Side-chain swaps in an antibody Fv against a Cro/CI family regulator

The chemical problem at this site was how to grip a surface rich in lysine and arginine. These side chains have charged tips that can pair with carboxylates and long stems that can pack against nonpolar groups, and here they shared a mostly helical patch with leucine, isoleucine and tyrosine. The target was a Cro/CI family transcriptional regulator from Pseudomonadota.

Target sequence: MEELKHFLNSLSLKEQRDFAERCGTTLGYLRKSISKKSILGAEICVAIERESKGEVTRKHLVPHWEFRWPELIE

Starting Fv: VH: EVQLVESGGGLVQPGGSLRLSCAASGFTFSKADMNWVRQAPGKGLEWVGQIDAKLLKGTTHYAESVKGRFTISRDDSKNSLYLQMNSLKTEDTAVYYCARINIEDWLGIDYWGQGTTVTVSS VL: DIVMTQTPLSLSVTPGQPASISCKSSQSLKEDFNYTRLNWVLQKPGQSPQRLIYEASNRFSGVPDRFSGSGSGTDFTLKISRVEAEDVGVYYCMQVLGNITFGQGTKLEIK

Here is the predicted structure of the unmutated complex.
């Protein structure tokens, strides 16, 4: 989540909103999720990795990502 | 047009129970954090609790003064918010407002209902 | 809980004159994105509360531009540049960083 926060802080407000839209969500949802340390849904995590061009990965977003994506081990 | 309409208020004895409802329209209910806020006669506003939007797992949060006695729930299929109040005290006498935070922007409370009155009296 | 303290608690203003209301929080309301989780709310006599200001300084849609908010961190101010009769009511600051809490309210009256 810190990586997502850092990535979003590098963007203008308009770019942040556009990024959230491309991920199929809203900026408000992402902001609240970061603030409350909520675990994002799997589809949104994949979309964030795609739309950030790998700067923010599914491994960054989910503390125990191995249980959700065991194929990513190693 | 966003509308929030509370109902279910009335007179109840101390120790009694009451269930409040809030009917919502004009927005996507599942994308809102829903709040209960109360106002005792002649007093200021006091937050009672919140239930998070569906995407945030509908987690509930309560003011310390009501924990263990009040339960917030929602039914997204009926666009309805509920407040179950048990073990009521005279101090719970207030107008109860339904209030929305839209998680699309997460700015704060943007709409309030008209309120329903709860009187807890012997 | 974050304690919100308003001053004054009552304010009497001649129509057309400015008004200023102070709000202090017991801790910083800055969020991770440099947003300030402070709202202002107005309750007119006999009415439900209504939104005024979000993020300390931004007016909600439909709020007249004579209302302005300022401040960051722990110290906030709501100003009305020229008070009108319709501005009568009780003004609350409200923090939305944690579990919501309100100031005590400031009653604005016309002289």
């Amino acid at each position: 989540m810190e990586e997502l926060k850092h990535f979003l802080n590098s963007l203008s407000l308009k770019e942040q909103r556009d990024f959230a839209e491309r991920c199929g969500t809203t900026l408000g949802y992402l902001r609240k999720s970061i603030s409350k340390k909520s675990i994002l849904g799997a589809e949104i995590c994949v979309a964030i990795e795609r739309e950030s061009k790998g700067e923010v990965t599914r491994k960054h977003l989910v503390p125990h990502w191995e249980f959700r994506w065991p194929e990513l081990i190693e | 047009e966003v509308q929030l309409v509370e109902s279910g208020g009335g007179l109840v004895q101390p120790g009694g129970s009451l269930r409040l409802s809030c009917a919502a329209s004009g927005f996507t209910f599942s994308k809102a954090d829903m709040n209960w806020v109360r106002q005792a006669p002649g007093k200021g506003l006091e937050w009672v609790g919140q239930i998070d939007a569906k995407l945030l797992k509908g987690t509930t949060h309560y003011a310390e003064s009501v924990k263990g006695r009040f339960t917030i729930s929602r039914d997204d299929s009926k666009n309805s918010l509920y407040l179950q109040m048990n073990s009521l005290k005279t101090e719970d006498t207030a107008v109860y407002y339904c209030a929305r935070i839209n998680i699309e922007d997460w700015l704060g409370i943007d709409y309030w209902g008209q309120g329903t009155t709860v009187t807890v009296s012997s | 809980d974050i304690v919100m303290t308003q001053t004054p608690l009552s304010l009497s203003v001649t129509p057309g004159q400015p008004a200023s209301i102070s709000c202090k929080s017991s801790q910083s309301l800055k969020e991770d994105f440099n947003y300030t989780r402070l709202n202002w709310v107005l309750q007119k006599p006999g009415q439900s509360p209504q939104r005024l200001i979000y993020e300390a300084s931004n007016r909600f849609s439909g709020v007249p531009d004579r209302f302005s908010g300022s401040g960051s961190g722990t110290d906030f101010t709501l100003k009305i540049s020229r008070v009108e009769a319709e501005d009568v009511g009780v003004y609350y600051c409200m923090q939305v960083l944690g579990n919501i809490t309100f100031g005590q309210g400031t009653k604005l009256e016309i002289k």

Numbering is sequential along each chain. All structures and outcomes here were computed predictions, and none was checked by experiment.

At the start, heavy-chain Asp33 and Asp52 formed salt bridges with target Lys32, while light-chain Glu31 and Glu55 did the same with target Arg31. Heavy-chain Trp106 lay against both basic residues. Each variant was built on the best design up to that point, called the reference, and compared with it.

Note on light-chain Glu31→Asp with Phe33→Leu: predicted binding went up. In CDR-L1, the shorter acid kept the salt bridge to target Arg31. The phenylalanine had rested on target Leu8, Arg31 and Ile34, whereas the leucine touched Lys5, Arg31 and Ile34. Heavy-chain contacts shifted too, with Asp105 gaining a salt bridge to target Arg17 and Ile103 losing a backbone hydrogen bond to target Tyr29. Neither swap could be credited alone, and both were carried forward.

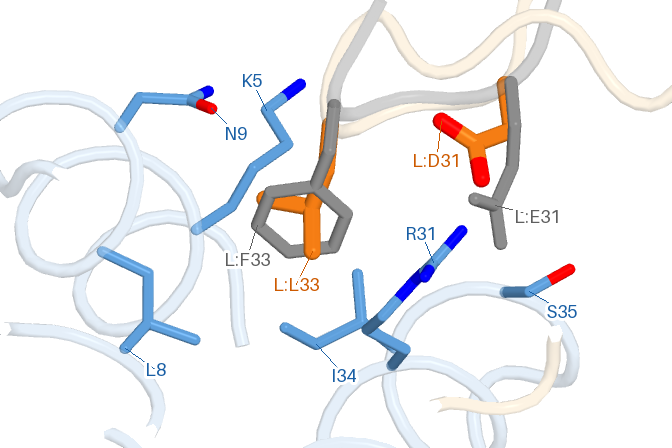
Light-chain Glu31→Asp and Phe33→Leu near target Lys5, Leu8, Arg31 and Ile34, with old side chains gray, new ones orange and target residues blue. These views use one predicted model apiece and draw its polar contacts as dashes; the discussion ignores those that don't recur across predictions.

The variant with heavy-chain Glu104→Asp and light-chain Glu55→Ala was predicted to be a weaker binder than the reference. Glu104, in CDR-H3, had shared a backbone hydrogen bond with target Gly28, and Glu55, in CDR-L2, had paired with target Arg31. The variant could not be placed reliably, so its contacts were unknown. Alanine cannot form a salt bridge, which offered one plausible cause. Both swaps were dropped.

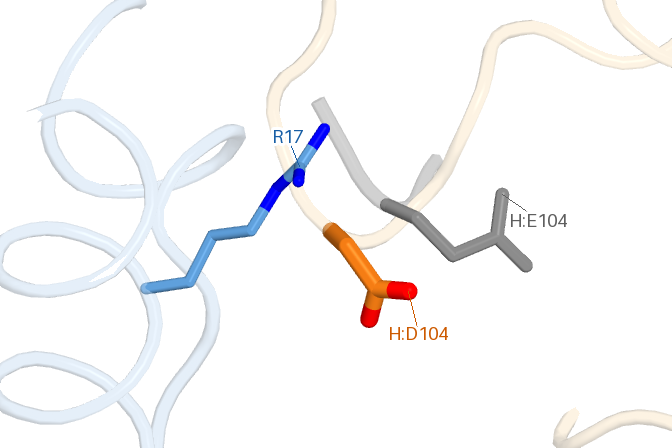
Heavy-chain Glu104→Asp, shown with target Arg17.

As a result of light-chain Tyr35→Phe, predicted affinity held about level. This CDR-L1 tyrosine had leaned on target Arg31 and hydrogen-bonded to Gln16. Phenylalanine gave up that bond but packed against target Leu13 and Arg31, suggesting that the hydroxyl was dispensable. The reference kept its tyrosine.

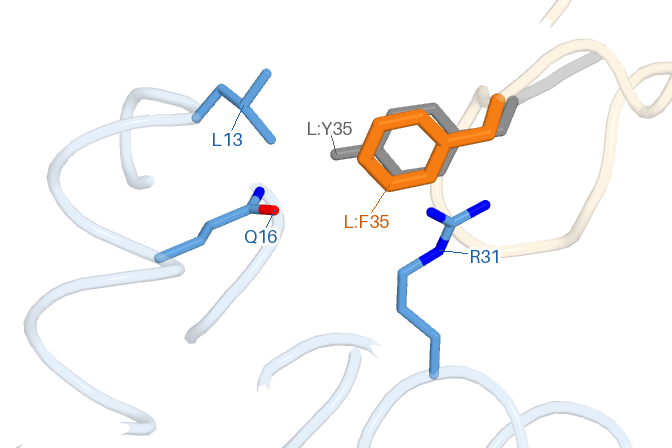
Light-chain Tyr35→Phe beside target Leu13, Gln16 and Arg31.

Modelled affinity following heavy-chain Leu56→Phe turned out higher. In the reference, this CDR-H2 leucine had touched only target Lys32, while phenylalanine reached Tyr29, Lys32, Ser33 and Ser38. A broad ring probably covered the lysine stem and its neighbours more fully. In CDR-H3, heavy-chain Ile103 regained its backbone bond to target Tyr29, although Asp105 lost its links to target Arg17 and Arg31. Phe56 joined the reference.

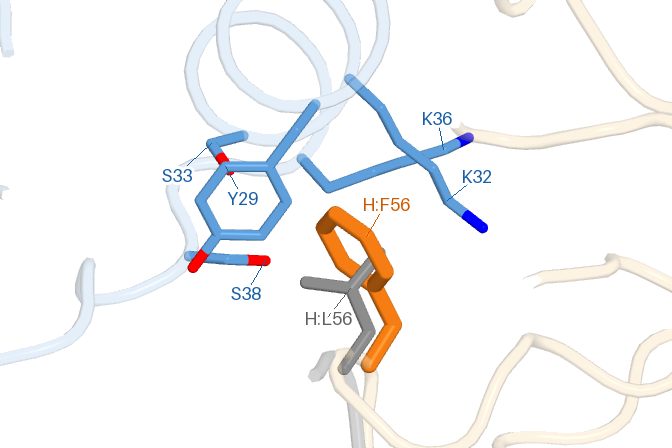
Heavy-chain Leu56→Phe among target Tyr29, Lys32, Ser33, Lys36 and Ser38.

The heavy-chain Phe56→Glu variant's computed affinity for the target decreased. Of the ring's partners, glutamate kept only target Lys32, and it made no salt bridge there. Heavy-chain Asp52 also switched from target Lys32 to Lys36. New salt bridges elsewhere apparently did not make up for the lost packing, so even beside a lysine an acid was not automatically useful. Phenylalanine stayed.

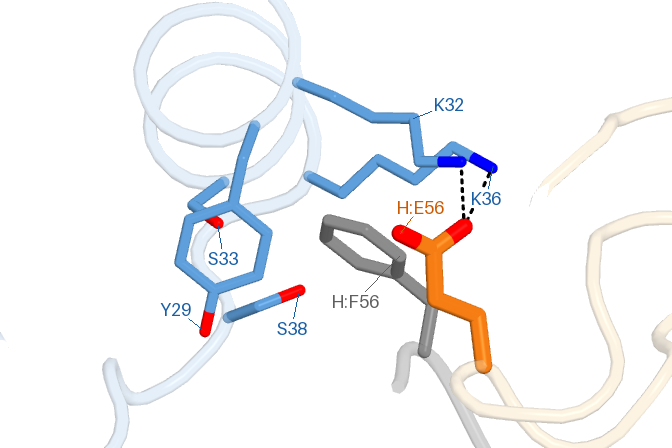
Heavy-chain Phe56→Glu with target Tyr29, Lys32, Ser33, Lys36 and Ser38.

The predicted effect of heavy-chain Ile103→Tyr with Glu104→Ile on binding, judged against the reference, was roughly neutral. Tyr103 lost the backbone bond to target Tyr29 and only grazed the surface. Ile104 gave up contact with target Thr26 but kept the backbone bond to Gly28, an interaction that needs no particular side chain. Heavy-chain Asp105 recovered its links to target Arg17 and Arg31, perhaps offsetting the losses. The pair was not adopted.

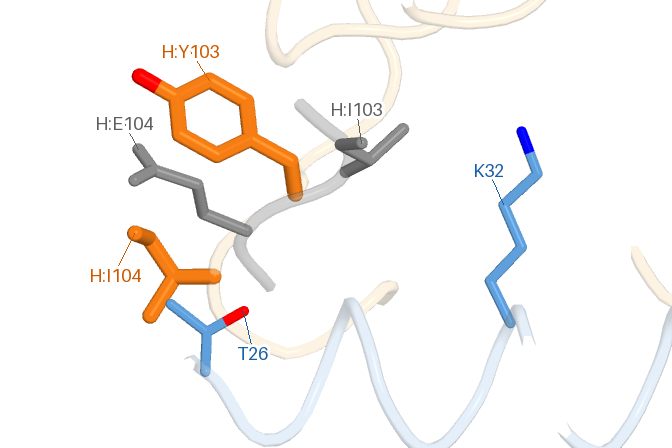
Heavy-chain Ile103→Tyr and Glu104→Ile near target Thr26 and Lys32.

With light-chain Leu33→Glu, predicted binding went down sharply. Leucine had nestled against target Lys5, Leu8, Arg31 and Ile34, and the glutamate variant gave no trustworthy pose. Because this was a single swap, the loss could be assigned to this position. Despite the positive charges nearby, the spot probably acted as a greasy patch, where a carboxylate would pay heavily for shedding water. Leucine was retained.

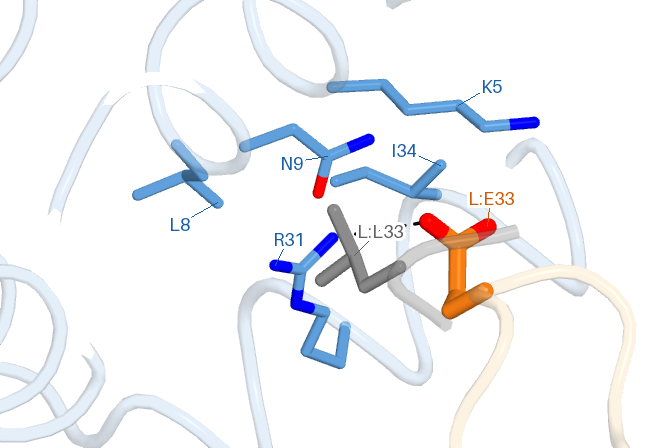
Light-chain Leu33→Glu with target Lys5, Leu8, Asn9, Arg31 and Ile34.

The variant carrying heavy-chain Asp52→Met and Ile103→Pro was modelled as a far weaker binder than the reference. Its placement on the target was too uncertain to read. Methionine removed the charge that had paired with target Lys32. Proline, which restricts the backbone and lacks an amide hydrogen, may have disrupted the main-chain bond to target Tyr29. Either could have done the damage, and neither was kept.

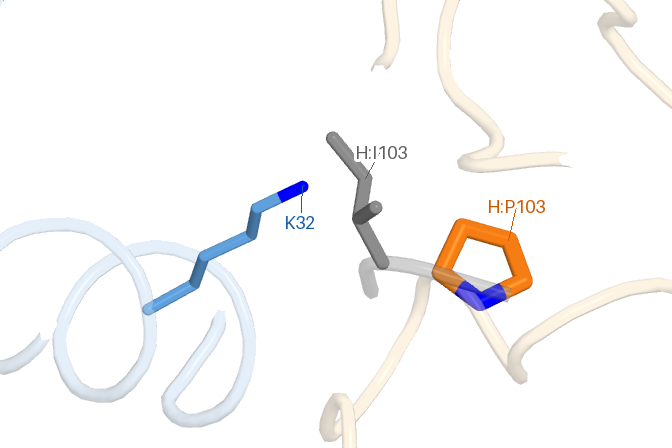
Heavy-chain Ile103→Pro near target Lys32, with the variant laid onto the reference pose.

As a result of heavy-chain Asp105→Gly and light-chain Arg37→Asn, expected affinity decreased steeply. Asp105 had only brushed target Gly28 and Arg31, and glycine still brushed Gly28. Arg37 had sat close to the like charge of target Arg31, while asparagine made no lasting contact. Those changes did not explain so large a drop. Heavy-chain Glu104 did lose its backbone bond to target Gly28, so the shape of CDR-H3 may have suffered. The reference stood.

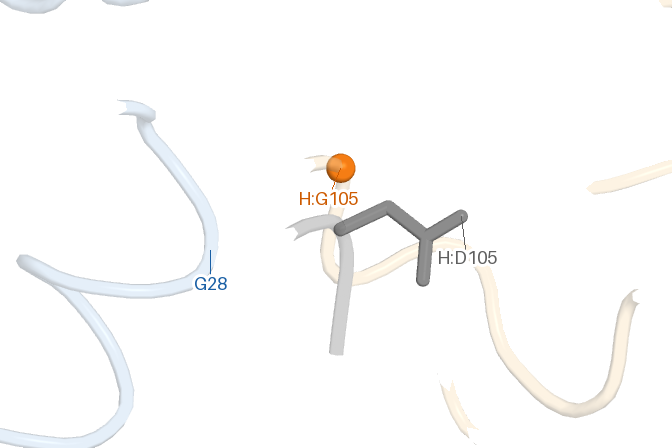
Heavy-chain Asp105→Gly beside target Gly28.

Predicted affinity following heavy-chain Phe56→Met turned out lower. Methionine preserved the packing against target Tyr29 and Lys32 but no longer reached Ser33 or Ser38. With no other contacts changing, this suggested that a flexible nonpolar chain was an incomplete substitute for a flat ring. The swap was discarded.

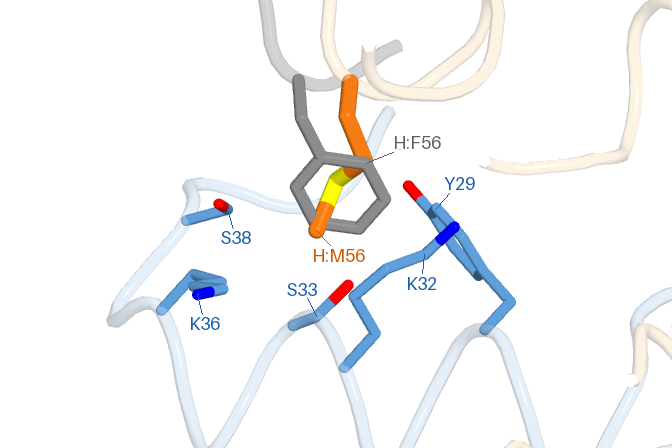
Heavy-chain Phe56→Met among target Tyr29, Lys32, Ser33, Lys36 and Ser38.

For the variant with heavy-chain Trp106→Tyr and light-chain Arg37→Asp, computed affinity for the target decreased. The CDR-H3 tryptophan had spanned target Gly28, Arg31, Lys32 and Ser35. Tyrosine covered only Gly28 and Lys32, adding a backbone hydrogen bond with Arg31. Asp37 turned a like-charge encounter into a salt bridge with target Arg31, yet the CDR-H3 backbone bonds to target Gly28 and Tyr29 both disappeared. The lost packing and bonds may have outweighed the better charge match, and both swaps were left behind.

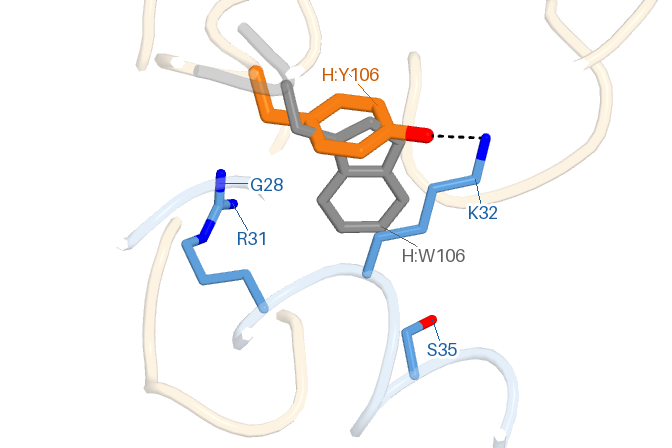
Heavy-chain Trp106→Tyr against target Gly28, Arg31, Lys32 and Ser35.

The effect of heavy-chain Ala53→Gly on modelled binding was about neutral. This CDR-H2 alanine had only skimmed target Lys32, and glycine had no steady partner, while heavy-chain Ile103 picked up packing against that lysine. The methyl group seemed to contribute little, and the reference was left unchanged.

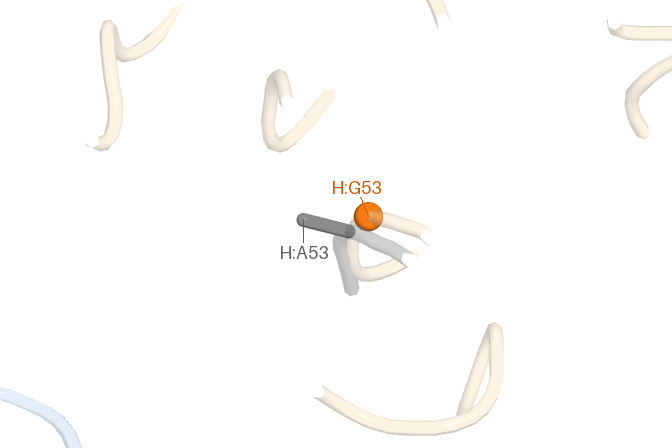
Heavy-chain Ala53→Gly, with no target residue near enough to be drawn.

Note on heavy-chain Ala53→Ser with light-chain Arg37→Thr: predicted binding went down. Serine lost the faint touch on target Lys32, and threonine only just reached target Arg31. Elsewhere, heavy-chain Leu107 gained packing on target Arg31 and light-chain Asp32 gained a salt bridge to target Lys5, so the contacts did not account for the decline. Arg37 may have supported the antibody's own loops, though its role was not isolated. Neither swap was kept.

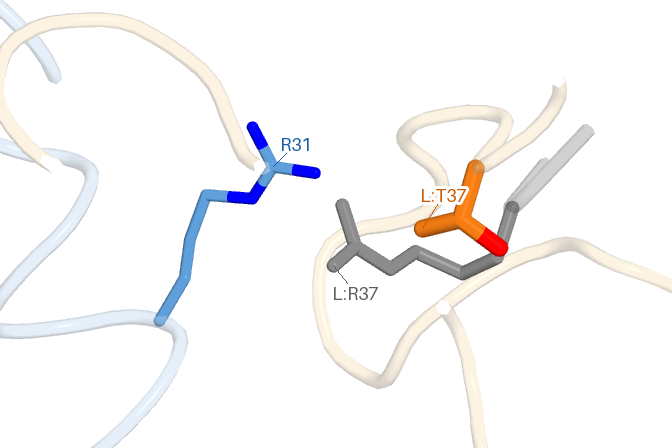
Light-chain Arg37→Thr beside target Arg31.

The heavy-chain Asp33→Asn and Phe56→Asp variant was predicted to be a much weaker binder than the reference. No dependable complex emerged. Asparagine neutralized a CDR-H1 partner of target Lys32, while aspartate replaced the ring that had covered that lysine and its neighbours. The lysine site probably lost charge pairing and packing together, and the variant was set aside.

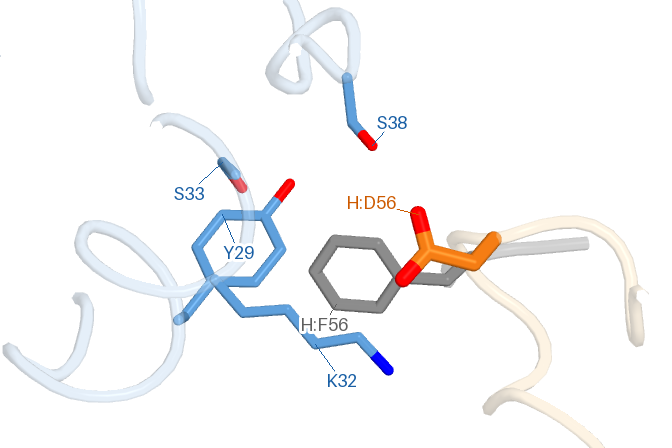
Heavy-chain Phe56→Asp laid onto the reference pose, with target Tyr29, Lys32, Ser33 and Ser38.

As a result of heavy-chain Leu55→Pro and Asp105→Glu, predicted affinity increased. Leucine had packed against target Tyr29, which proline merely grazed, and Glu105 touched target Gly28 and Arg31 as lightly as aspartate had. The contacts therefore gave no clear reason for the gain. Proline might have stiffened CDR-H2 next to Phe56, or the longer acid might have suited the basic surface better. Both swaps entered the reference.

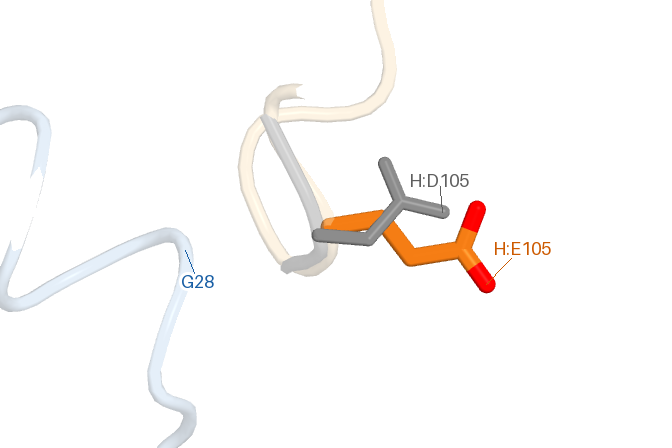
Heavy-chain Asp105→Glu near target Gly28.

Computed affinity following heavy-chain Glu104→Arg and light-chain Glu55→Leu turned out lower. Arginine kept the same contacts with target Thr26 and Gly28, whereas leucine lost the salt bridge to target Arg31 and found no replacement. That made the missing bridge the likelier cause, although extra positive charge facing a basic target could also have hurt. The pair was rejected.

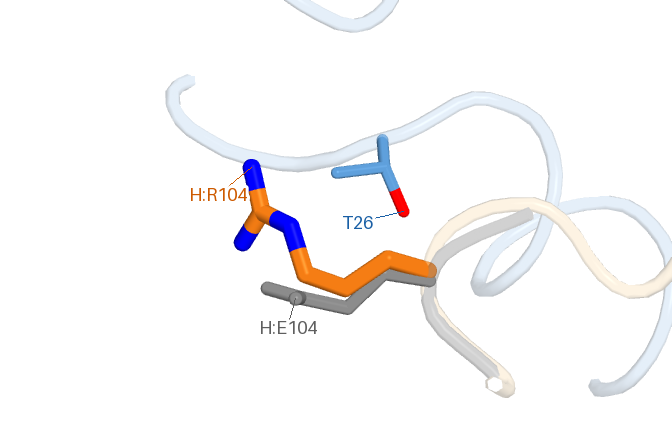
Heavy-chain Glu104→Arg beside target Thr26.

With heavy-chain Asp33→Trp and Phe56→Asn, the variant's predicted affinity for the target decreased greatly. Its pose was too doubtful to show new contacts. A bulky indole had replaced an acid paired with target Lys32, and a small polar amide had replaced the ring over target Tyr29, Lys32, Ser33 and Ser38. Crowding, lost charge and lost packing were all possible causes. The reference remained in place.

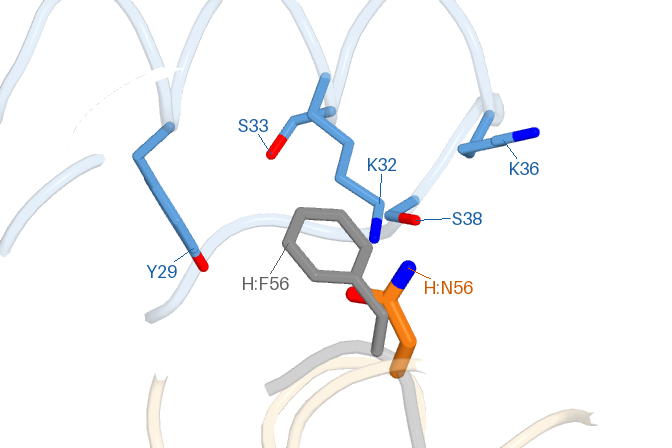
Heavy-chain Phe56→Asn laid onto the reference pose, with target Tyr29, Lys32, Ser33, Lys36 and Ser38.

The best design overall carried light-chain Glu31→Asp and Phe33→Leu, together with heavy-chain Leu55→Pro, Leu56→Phe and Asp105→Glu. It was predicted to bind far better than the starting Fv, with moderate confidence in the modelled interface.

Final Fv: VH: EVQLVESGGGLVQPGGSLRLSCAASGFTFSKADMNWVRQAPGKGLEWVGQIDAKPFKGTTHYAESVKGRFTISRDDSKNSLYLQMNSLKTEDTAVYYCARINIEEWLGIDYWGQGTTVTVSS VL: DIVMTQTPLSLSVTPGQPASISCKSSQSLKDDLNYTRLNWVLQKPGQSPQRLIYEASNRFSGVPDRFSGSGSGTDFTLKISRVEAEDVGVYYCMQVLGNITFGQGTKLEIK

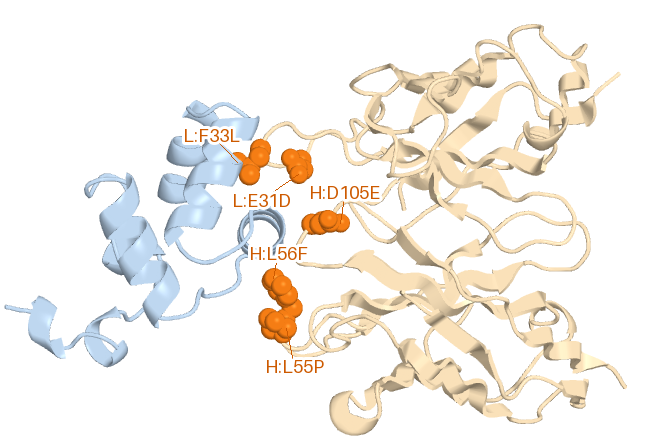
The whole final complex, with the target pale blue, the binder pale orange and the side chains that differ from the start as orange spheres.

Taken together, the predictions favored surrounding target Arg31 and Lys32 with both acids and nonpolar surface. The acids were heavy-chain Asp33 and Asp52 for the lysine, and light-chain Asp31 and Glu55 for the arginine. The clearest packing preferences were at heavy-chain 56, where phenylalanine beat leucine, methionine and glutamate, and light-chain 33, where leucine far outperformed glutamate. Heavy-chain Trp106 covered the middle of the site, and either tyrosine or phenylalanine served at light-chain 35. Heavy-chain 103 and 104 worked largely through their backbones and tolerated some side-chain change.

The predictions argued against putting acids into the packing positions simply because the target was basic. On the less direct evidence of paired swaps, they also disfavored removing the salt-bridging acids, shrinking heavy-chain Trp106, placing proline at heavy-chain 103 or glycine at 105, and replacing light-chain Arg37, however awkward its charge looked beside target Arg31.